Side-chain swaps in a minibinder designed against dihydrofolate reductase

The starting design was a 69-residue minibinder with a small sheet and a single helix, modelled against a dihydrofolate reductase from Alphaproteobacteria.

Starting design: GFTFDIDRPLYTMTISQDDDGKYHLDLFDKSSKKTYSRTFDQFPDGFDDSEDDLIEFAFAYYYRYFYNR

Target: MVAVVAMARNRVIGDGAGLIWHLPADLKRVKSLTMGCPLIMGRRTWDSIGRALPGRASVVMTRDARWAAEGALRAGDMDAALALSRDWIAATQGARPEIILFGGGEIYAAGMPLCNRIEATIVDISPDGGPNAALFPALDASEWNHEVLEEAVADGEVPGYRYERFTRKTPVTV

Co-folded model of the target and the binder:
Amino acid sequence: MVAVVAMARNRVIGDGAGLIWHLPADLKRVKSLTMGCPLIMGRRTWDSIGRALPGRASVVMTRDARWAAEGALRAGDMDAALALSRDWIAATQGARPEIILFGGGEIYAAGMPLCNRIEATIVDISPDGGPNAALFPALDASEWNHEVLEEAVADGEVPGYRYERFTRKTPVTV
Amino acid sequence: GFTFDIDRPLYTMTISQDDDGKYHLDLFDKSSKKTYSRTFDQFPDGFDDSEDDLIEFAFAYYYRYFYNR
């Protein structure tokens, strides 16, 4: 499983406290990383999109057994989400073999034990995130290889950022 | 020109193109009650003004740039 995430330097990934960064390049990168893959997401993430993204399955984790939405695959837990993702890959021509952990914070926390790779956009800011800050899980350097793929300095209203890849040293098999 | 309106549980967004071909984005964050506006000359590579791309752009703008949970 591969996590795709944007976070601040202090690992803040969410809580709409009016923090804005504008990274046009990140939108292209995220689309490229996720195209042809199933996306495991929380219900709030699904609600923010409002429909399935083209070429990608939307596997929505929720404990609400009655929840349904057109274009979404409902999963009650991570095991069900993985099974739905594998079934979609097997049934879809041109699907890529990677299952994407797409967020938000509860989904990253639940899926991190199953991730072998993290494609991170690290934005050169350190917000407090407010009282409801969501954090990406801390990574133990003894368990993860780390490389910086690309770095950009701030330019006008665009903050500096890095594309970083973390790869689990001993892959988890599920 | 066009105007595209999005209403979601946490935000509303209007994406429009004016007569000069510039794009305007107006975001209302429902939790903070604050409005944010931007102008840009073109969509990122790999995006156009199709409905599917506009929805993905709006989500990515709000979710990845406003720290949505």

The binder's helix formed most of the interface. Its first turns placed Glu51, Asp52, Asp53 and Glu56 among the target's Lys31, Arg51 and Arg56. Further along, it presented nonpolar side chains to the target's Leu27, Ile49 and Phe102, and the binder's Arg64 formed a salt bridge with the target's Asp26. The binder's strands and loops flanked the helix, meeting target residues 47 to 50 and 20 to 28.

All structures and effects described here came from computational prediction, and none was measured. Each variant was made from the best design at that point, called the incumbent, and compared with it.

Variant 1. D45E lengthened a binder loop aspartate that lay against the target's Lys28 and formed a salt bridge with it. Computed binding was essentially unchanged, and the starting design remained the incumbent. Glu45 made the same contacts, which suggested that the flexible lysine could accommodate an acid of either length.

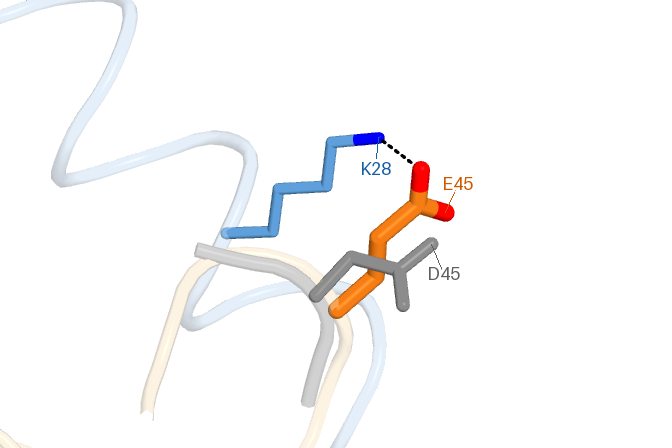
The D45E swap beside the target's Lys28, with the old side chain in gray, the new one in orange and target residues in blue. The close-ups each come from a single predicted structure, whose polar contacts are dashed; the description keeps to bonds found in a majority of the models.

Variant 2. Y11F removed the hydroxyl from a tyrosine in the binder's second strand, which rested on the target's Ser48 and hydrogen-bonded to its backbone. The result was a predicted loss, and the swap was dropped. The variant could not be placed reliably on the target, so its contacts were unknown. Since phenylalanine retains the ring, the missing hydrogen bond was the likeliest cause.

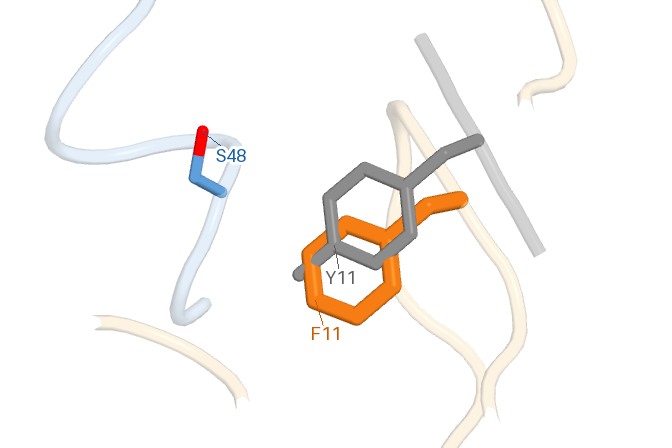
The Y11F swap next to the target's Ser48.

Variant 3. R8F replaced an arginine in the binder's first strand that ran along the target's Ser48, Ile49 and Gly50 and hydrogen-bonded to the Ile49 backbone. Computed binding went down, and Arg8 stayed. Here too the modelled pose was uncertain. A stretch of exposed target backbone may have suited a flexible hydrogen-bond donor better than a rigid, nonpolar ring.

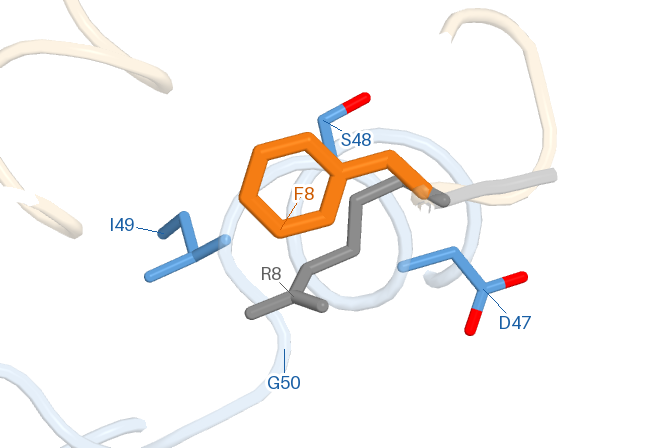
The R8F swap, overlaid on the earlier design's pose, with the target's Asp47, Ser48, Ile49 and Gly50.

Variant 4. E51H changed a glutamate near the start of the binder's helix that formed a salt bridge with the target's Arg51. A predicted loss followed, leaving the incumbent in place. No dependable pose emerged. Histidine is usually neutral and could not have supplied the same charge pairing, although that explanation remained tentative without a trustworthy structure.

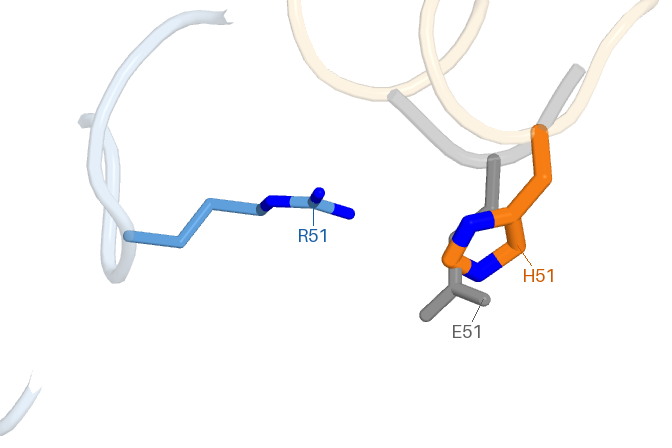
The E51H swap near the target's Arg51.

Variant 5. A60L and N68Q were made together. The binder's Ala60, in the helix, touched the target's Leu27, while Asn68, in the binder's tail, only grazed the target's Ile13, Gly14 and Asp15. Computed binding went up, and this variant became the incumbent. Leu60 reached the target's Val30 as well as Leu27, and Gln68 settled against Ile13. Elsewhere, the binder's Tyr36 gained contact with the target's Leu19, and its Pro44 drew away from the target. Both longer side chains plausibly filled spare room, but their contributions could not be separated.

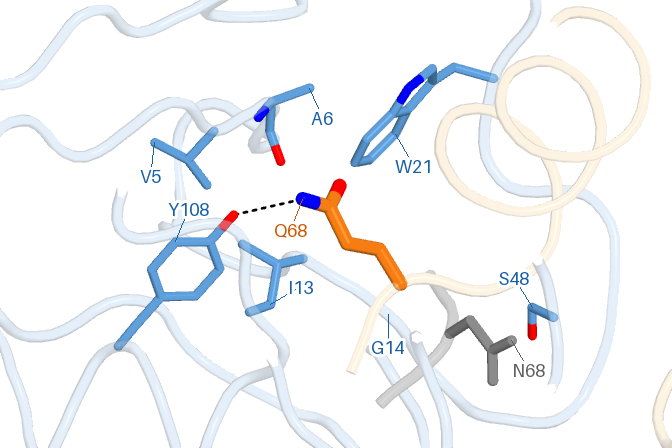
The N68Q swap among target residues including Ala6, Ile13, Gly14 and Tyr108.

Variant 6. R38E and Q68N combined a charge reversal in the binder's fourth strand with a return to the shorter amide in its tail. Arg38 had leaned on the target's His22 and formed a salt bridge with Glu157, and Gln68 had touched Ile13. Computed binding held about level, so neither swap was kept. Glu38 lost the salt bridge but still met His22, and Asn68 still met Ile13. Unless the swaps offset each other, neither that salt bridge nor the amide's length mattered much in this design.

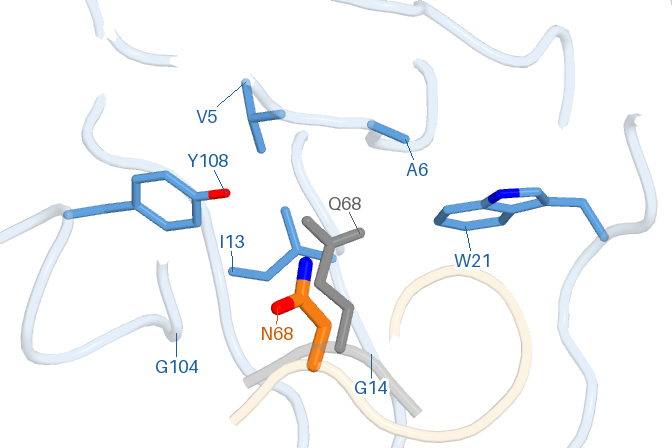
The Q68N swap with nearby target residues, including Ala6, Ile13, Gly14 and Gly104.

Variant 7. Y67D put a small acid in place of a binder tail tyrosine that lay against the target's Gly16 and hydrogen-bonded to Arg44. This brought a predicted gain and was carried forward. Asp67 formed a salt bridge with Arg44, probably a better match for that positive charge, especially with the binder's own Arg69 close by. The interface also shifted: the binder's Leu10, Phe59 and Tyr63 gained contact with the target's Arg44, Leu53 and Phe102, respectively. The salt bridge from the binder's Glu51 disappeared, so it was apparently dispensable in this setting.

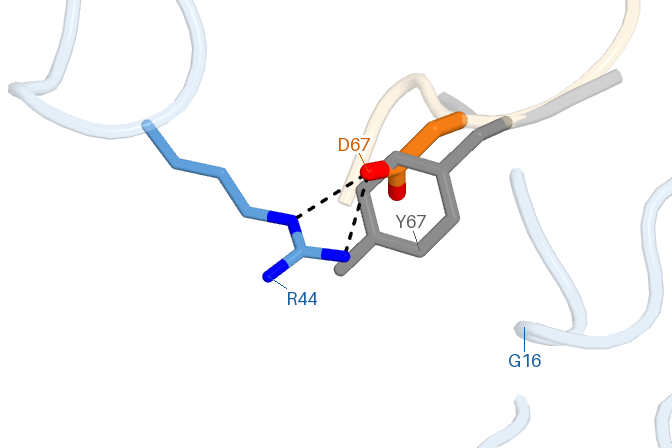
The Y67D swap beside the target's Gly16 and Arg44.

Variant 8. Q68E exchanged the binder's tail amide for an acid of nearly the same shape. In the incumbent, Gln68 now nestled against the target's Ala6 and Ile13, hydrogen-bonded to the Ala6 backbone, and shared a main-chain hydrogen bond with Gly105. Computed binding fell sharply, and the swap was discarded. Glu68 lost those bonds and only brushed the target's Gly14, Gly104, Gly105 and Ala134. A carboxylate cannot donate a hydrogen bond to a backbone carbonyl, and burying its charge in this pocket was probably costly.

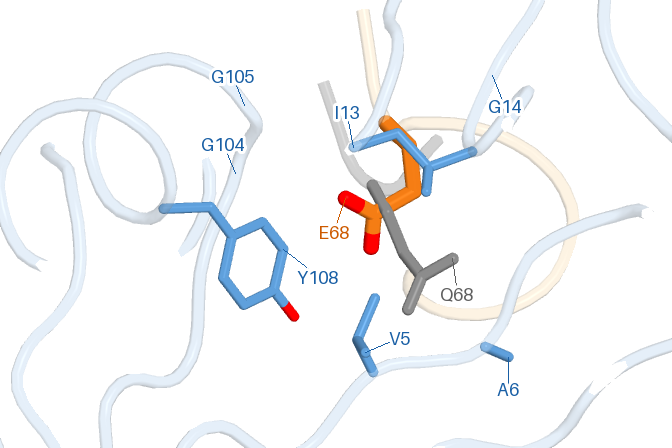
The Q68E swap among target residues including Ala6, Ile13, Gly104 and Gly105.

Variant 9. Q68R placed a long, positive side chain at the same binder position, where glutamine engaged the target's Ala6, Ile13 and Gly105. The outcome was a predicted loss, and Gln68 was retained. Arg68 made only glancing contact with Ile13 and Gly14, and the binder's Tyr63 parted from the target's Phe102. Arginine can donate hydrogen bonds, so its bulk or charge was the more likely obstacle. Taken together, the variants at this position pointed to a neutral amide of modest size.

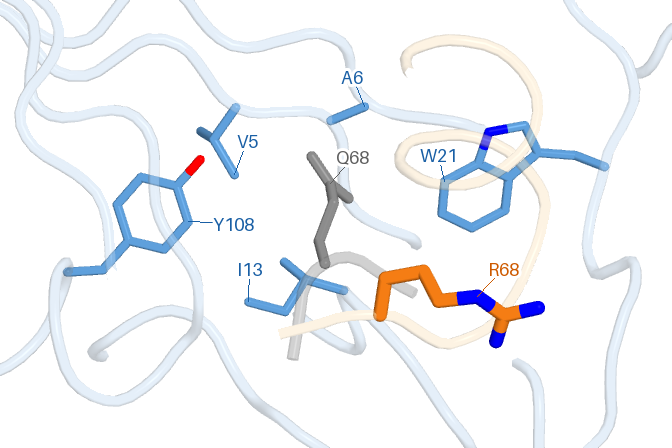
The Q68R swap with the target's Val5, Ala6, Ile13, Trp21 and Tyr108.

Variant 10. P44E replaced a binder loop proline that by then had no consistent contact with the target. Computed binding rose, making this variant the incumbent. Glu44 only skimmed the target's Leu23, Ala25 and Leu27, so its own contacts did not explain the gain. The neighboring Asp45 of the binder regained its salt bridge with the target's Lys28, while Arg38 lost its bridge to Glu157. Removing the proline may have let the loop settle, and an acid could have suited the nearby start of a target helix.

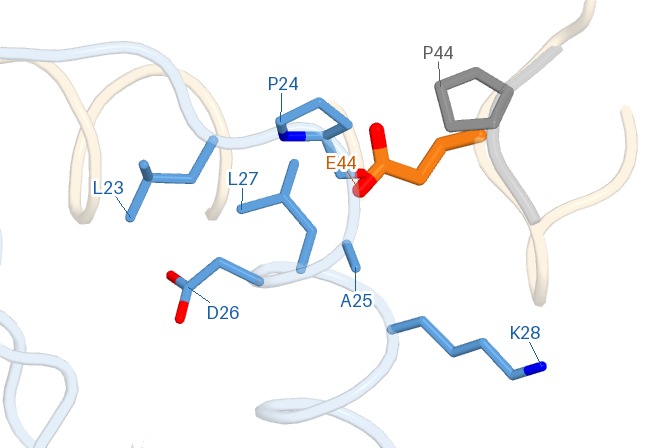
The P44E swap alongside target residues Leu23 through Lys28.

Variant 11. Y65N shrank a tyrosine late in the binder's helix. It had contacted the target's Trp21, His22, Leu23 and Leu27, hydrogen-bonded to the Leu23 backbone, and made a main-chain hydrogen bond with Ile20. Computed binding went down, and the tyrosine stayed. Asn65 kept the bond to Leu23 and moved its main-chain bond to Trp21, but its packing was confined to Trp21. Because hydrogen bonding survived, the loss probably reflected the surface that the ring had covered.

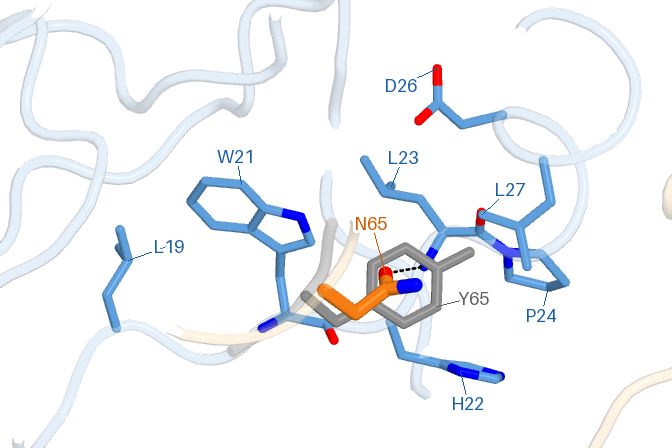
The Y65N swap among target residues including Trp21, His22, Leu23 and Leu27.

Variant 12. F66M substituted a flexible chain for the ring at the end of the binder's helix, which sat against the target's Gly18 and Leu19. The predicted loss was large, and the swap was not adopted. Met66 touched the same residues, and the binder's Ser32 lost contact with the target's Ala17. These small differences did not account for the size of the effect. A flat, rigid ring may have supported this target loop better than methionine could.

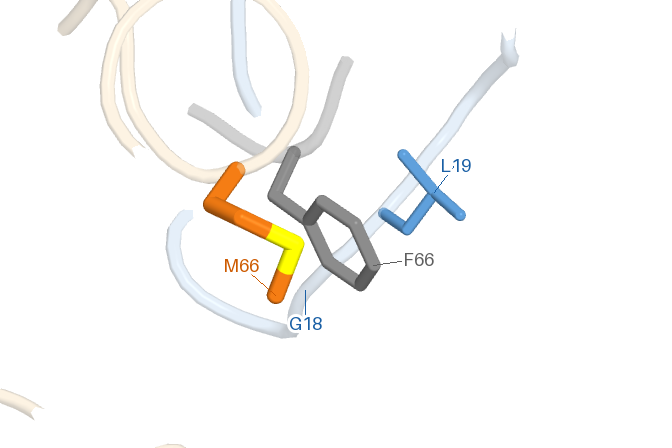
The F66M swap against the target's Gly18 and Leu19.

Variant 13. Y36W enlarged a tyrosine in the binder's fourth strand that lay on the target's Leu19 and hydrogen-bonded to its backbone. Computed binding declined, and the incumbent stood. Trp36 contacted Gly18 and Ile20 instead, without the hydrogen bond. The larger ring system apparently could not replace a well-placed hydroxyl.

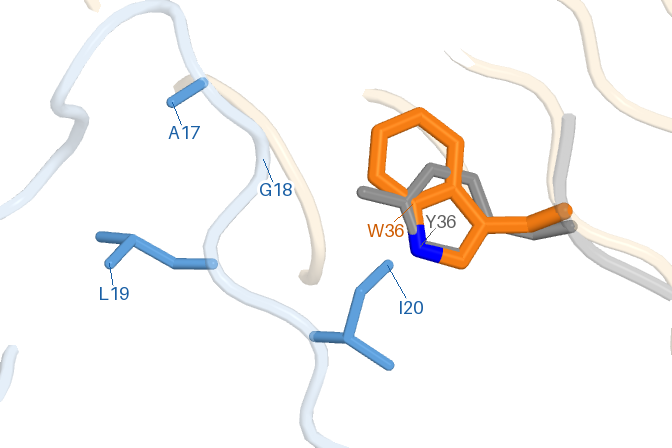
The Y36W swap beside the target's Ala17, Gly18, Leu19 and Ile20.

Variant 14. R69Q neutralized the binder's C-terminal side chain. Arg69 touched the target's Gly14 and Ala134, made a main-chain hydrogen bond with Gly105, and sat near the like charge of Arg44. The swap gave a predicted loss and was set aside. Gln69 preserved the packing and the main-chain bond, and it replaced the apparent repulsion with a hydrogen bond to Arg44. The contacts looked more favorable, and therefore left this result unexplained.

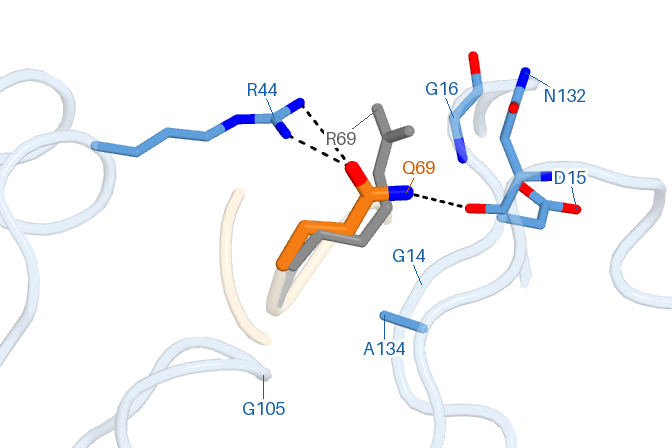
The R69Q swap among target residues including Gly14, Arg44, Gly105 and Ala134.

Variant 15. L10Y and I55F introduced aromatic rings at separate binder sites. Leu10, in a loop, had touched the target's Arg44, and Ile55, in the helix, had touched Arg51. Computed binding went up, and both swaps entered the incumbent. Tyr10 spanned Arg44 and Asp47, while Phe55 reached Ile49 as well as Arg51. The binder's Arg8 moved its hydrogen bond from the target's Ile49 backbone to that of Asp47, and the binder's Asp29 and Ser31 engaged the target's Gly18 and Gly16, respectively. Broader coverage by the rings was a plausible reason, although neither swap was tested alone.

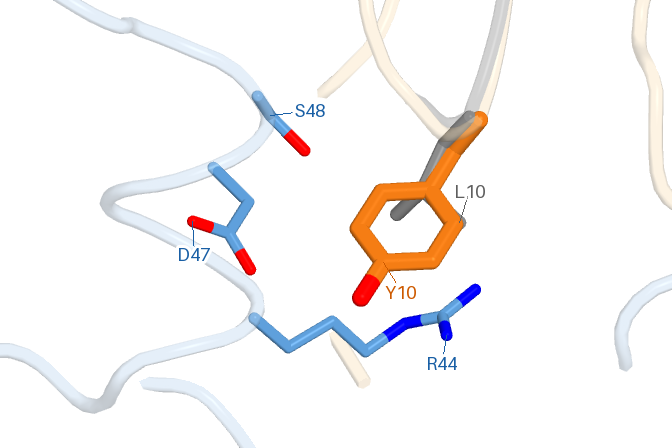
The L10Y swap with the target's Arg44, Asp47 and Ser48.

Variant 16. Y11V put a short, branched side chain in place of the binder tyrosine that still rested on the target's Ser48 and bonded to its backbone. Computed binding dropped steeply, and Tyr11 was kept. Val11 made no lasting contact with the target, and the binder's Asp29, Ser31 and Ser32 lost their hold on target residues 16 to 18. Together with Y11F, this suggested that the position needed a hydroxyl held at the full reach of a tyrosine.

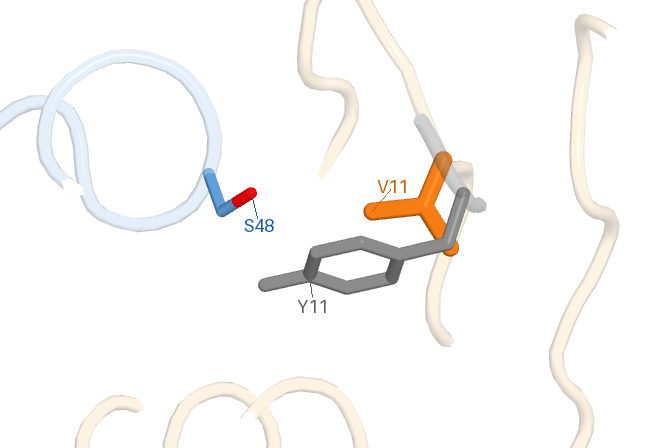
The Y11V swap near the target's Ser48.

The best design overall was variant 15, which carried L10Y, P44E, I55F, A60L, Y67D and N68Q. Its predicted binding was far above that of the starting design, and its interface was modelled with confidence.

Final design: GFTFDIDRPYYTMTISQDDDGKYHLDLFDKSSKKTYSRTFDQFEDGFDDSEDDLFEFAFLYYYRYFDQR

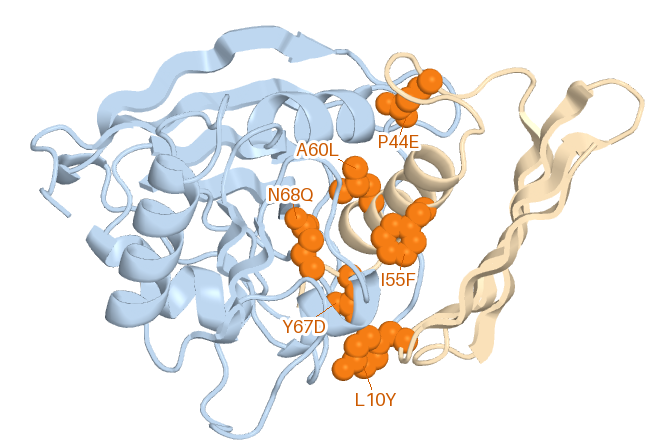
The whole final complex, with the target in pale blue, the binder in pale orange and the side chains that differ from the start as orange spheres.

Overall, the predictions favored a binder helix with substantial nonpolar and aromatic side chains, flanked by polar groups bonded to the target's backbone. The best-supported binder positions were Tyr11 at the target's Ser48, Tyr36 at Leu19, Tyr65 across Trp21 to Leu27, Phe66 on Gly18 and Leu19, and a neutral amide at position 68 beside Ala6 and Ile13. The predictions also favored an acid at binder position 67 facing the target's Arg44 and glutamate over proline at position 44, and they accepted either acid at position 45. Leu60, Tyr10 and Phe55 were supported only as parts of paired swaps. The binder's Phe59, Tyr63 and Arg64 contacted the target throughout the comparison of starting and final designs, but were never varied.

The changes to avoid, by the same predictions, were a charge at binder position 68, loss of the tyrosine hydroxyl at 11 or 36, and loss of the ring at 65 or 66. Arg8, Glu51 and Arg69 also fared better than the one alternative tried for each, for less certain reasons.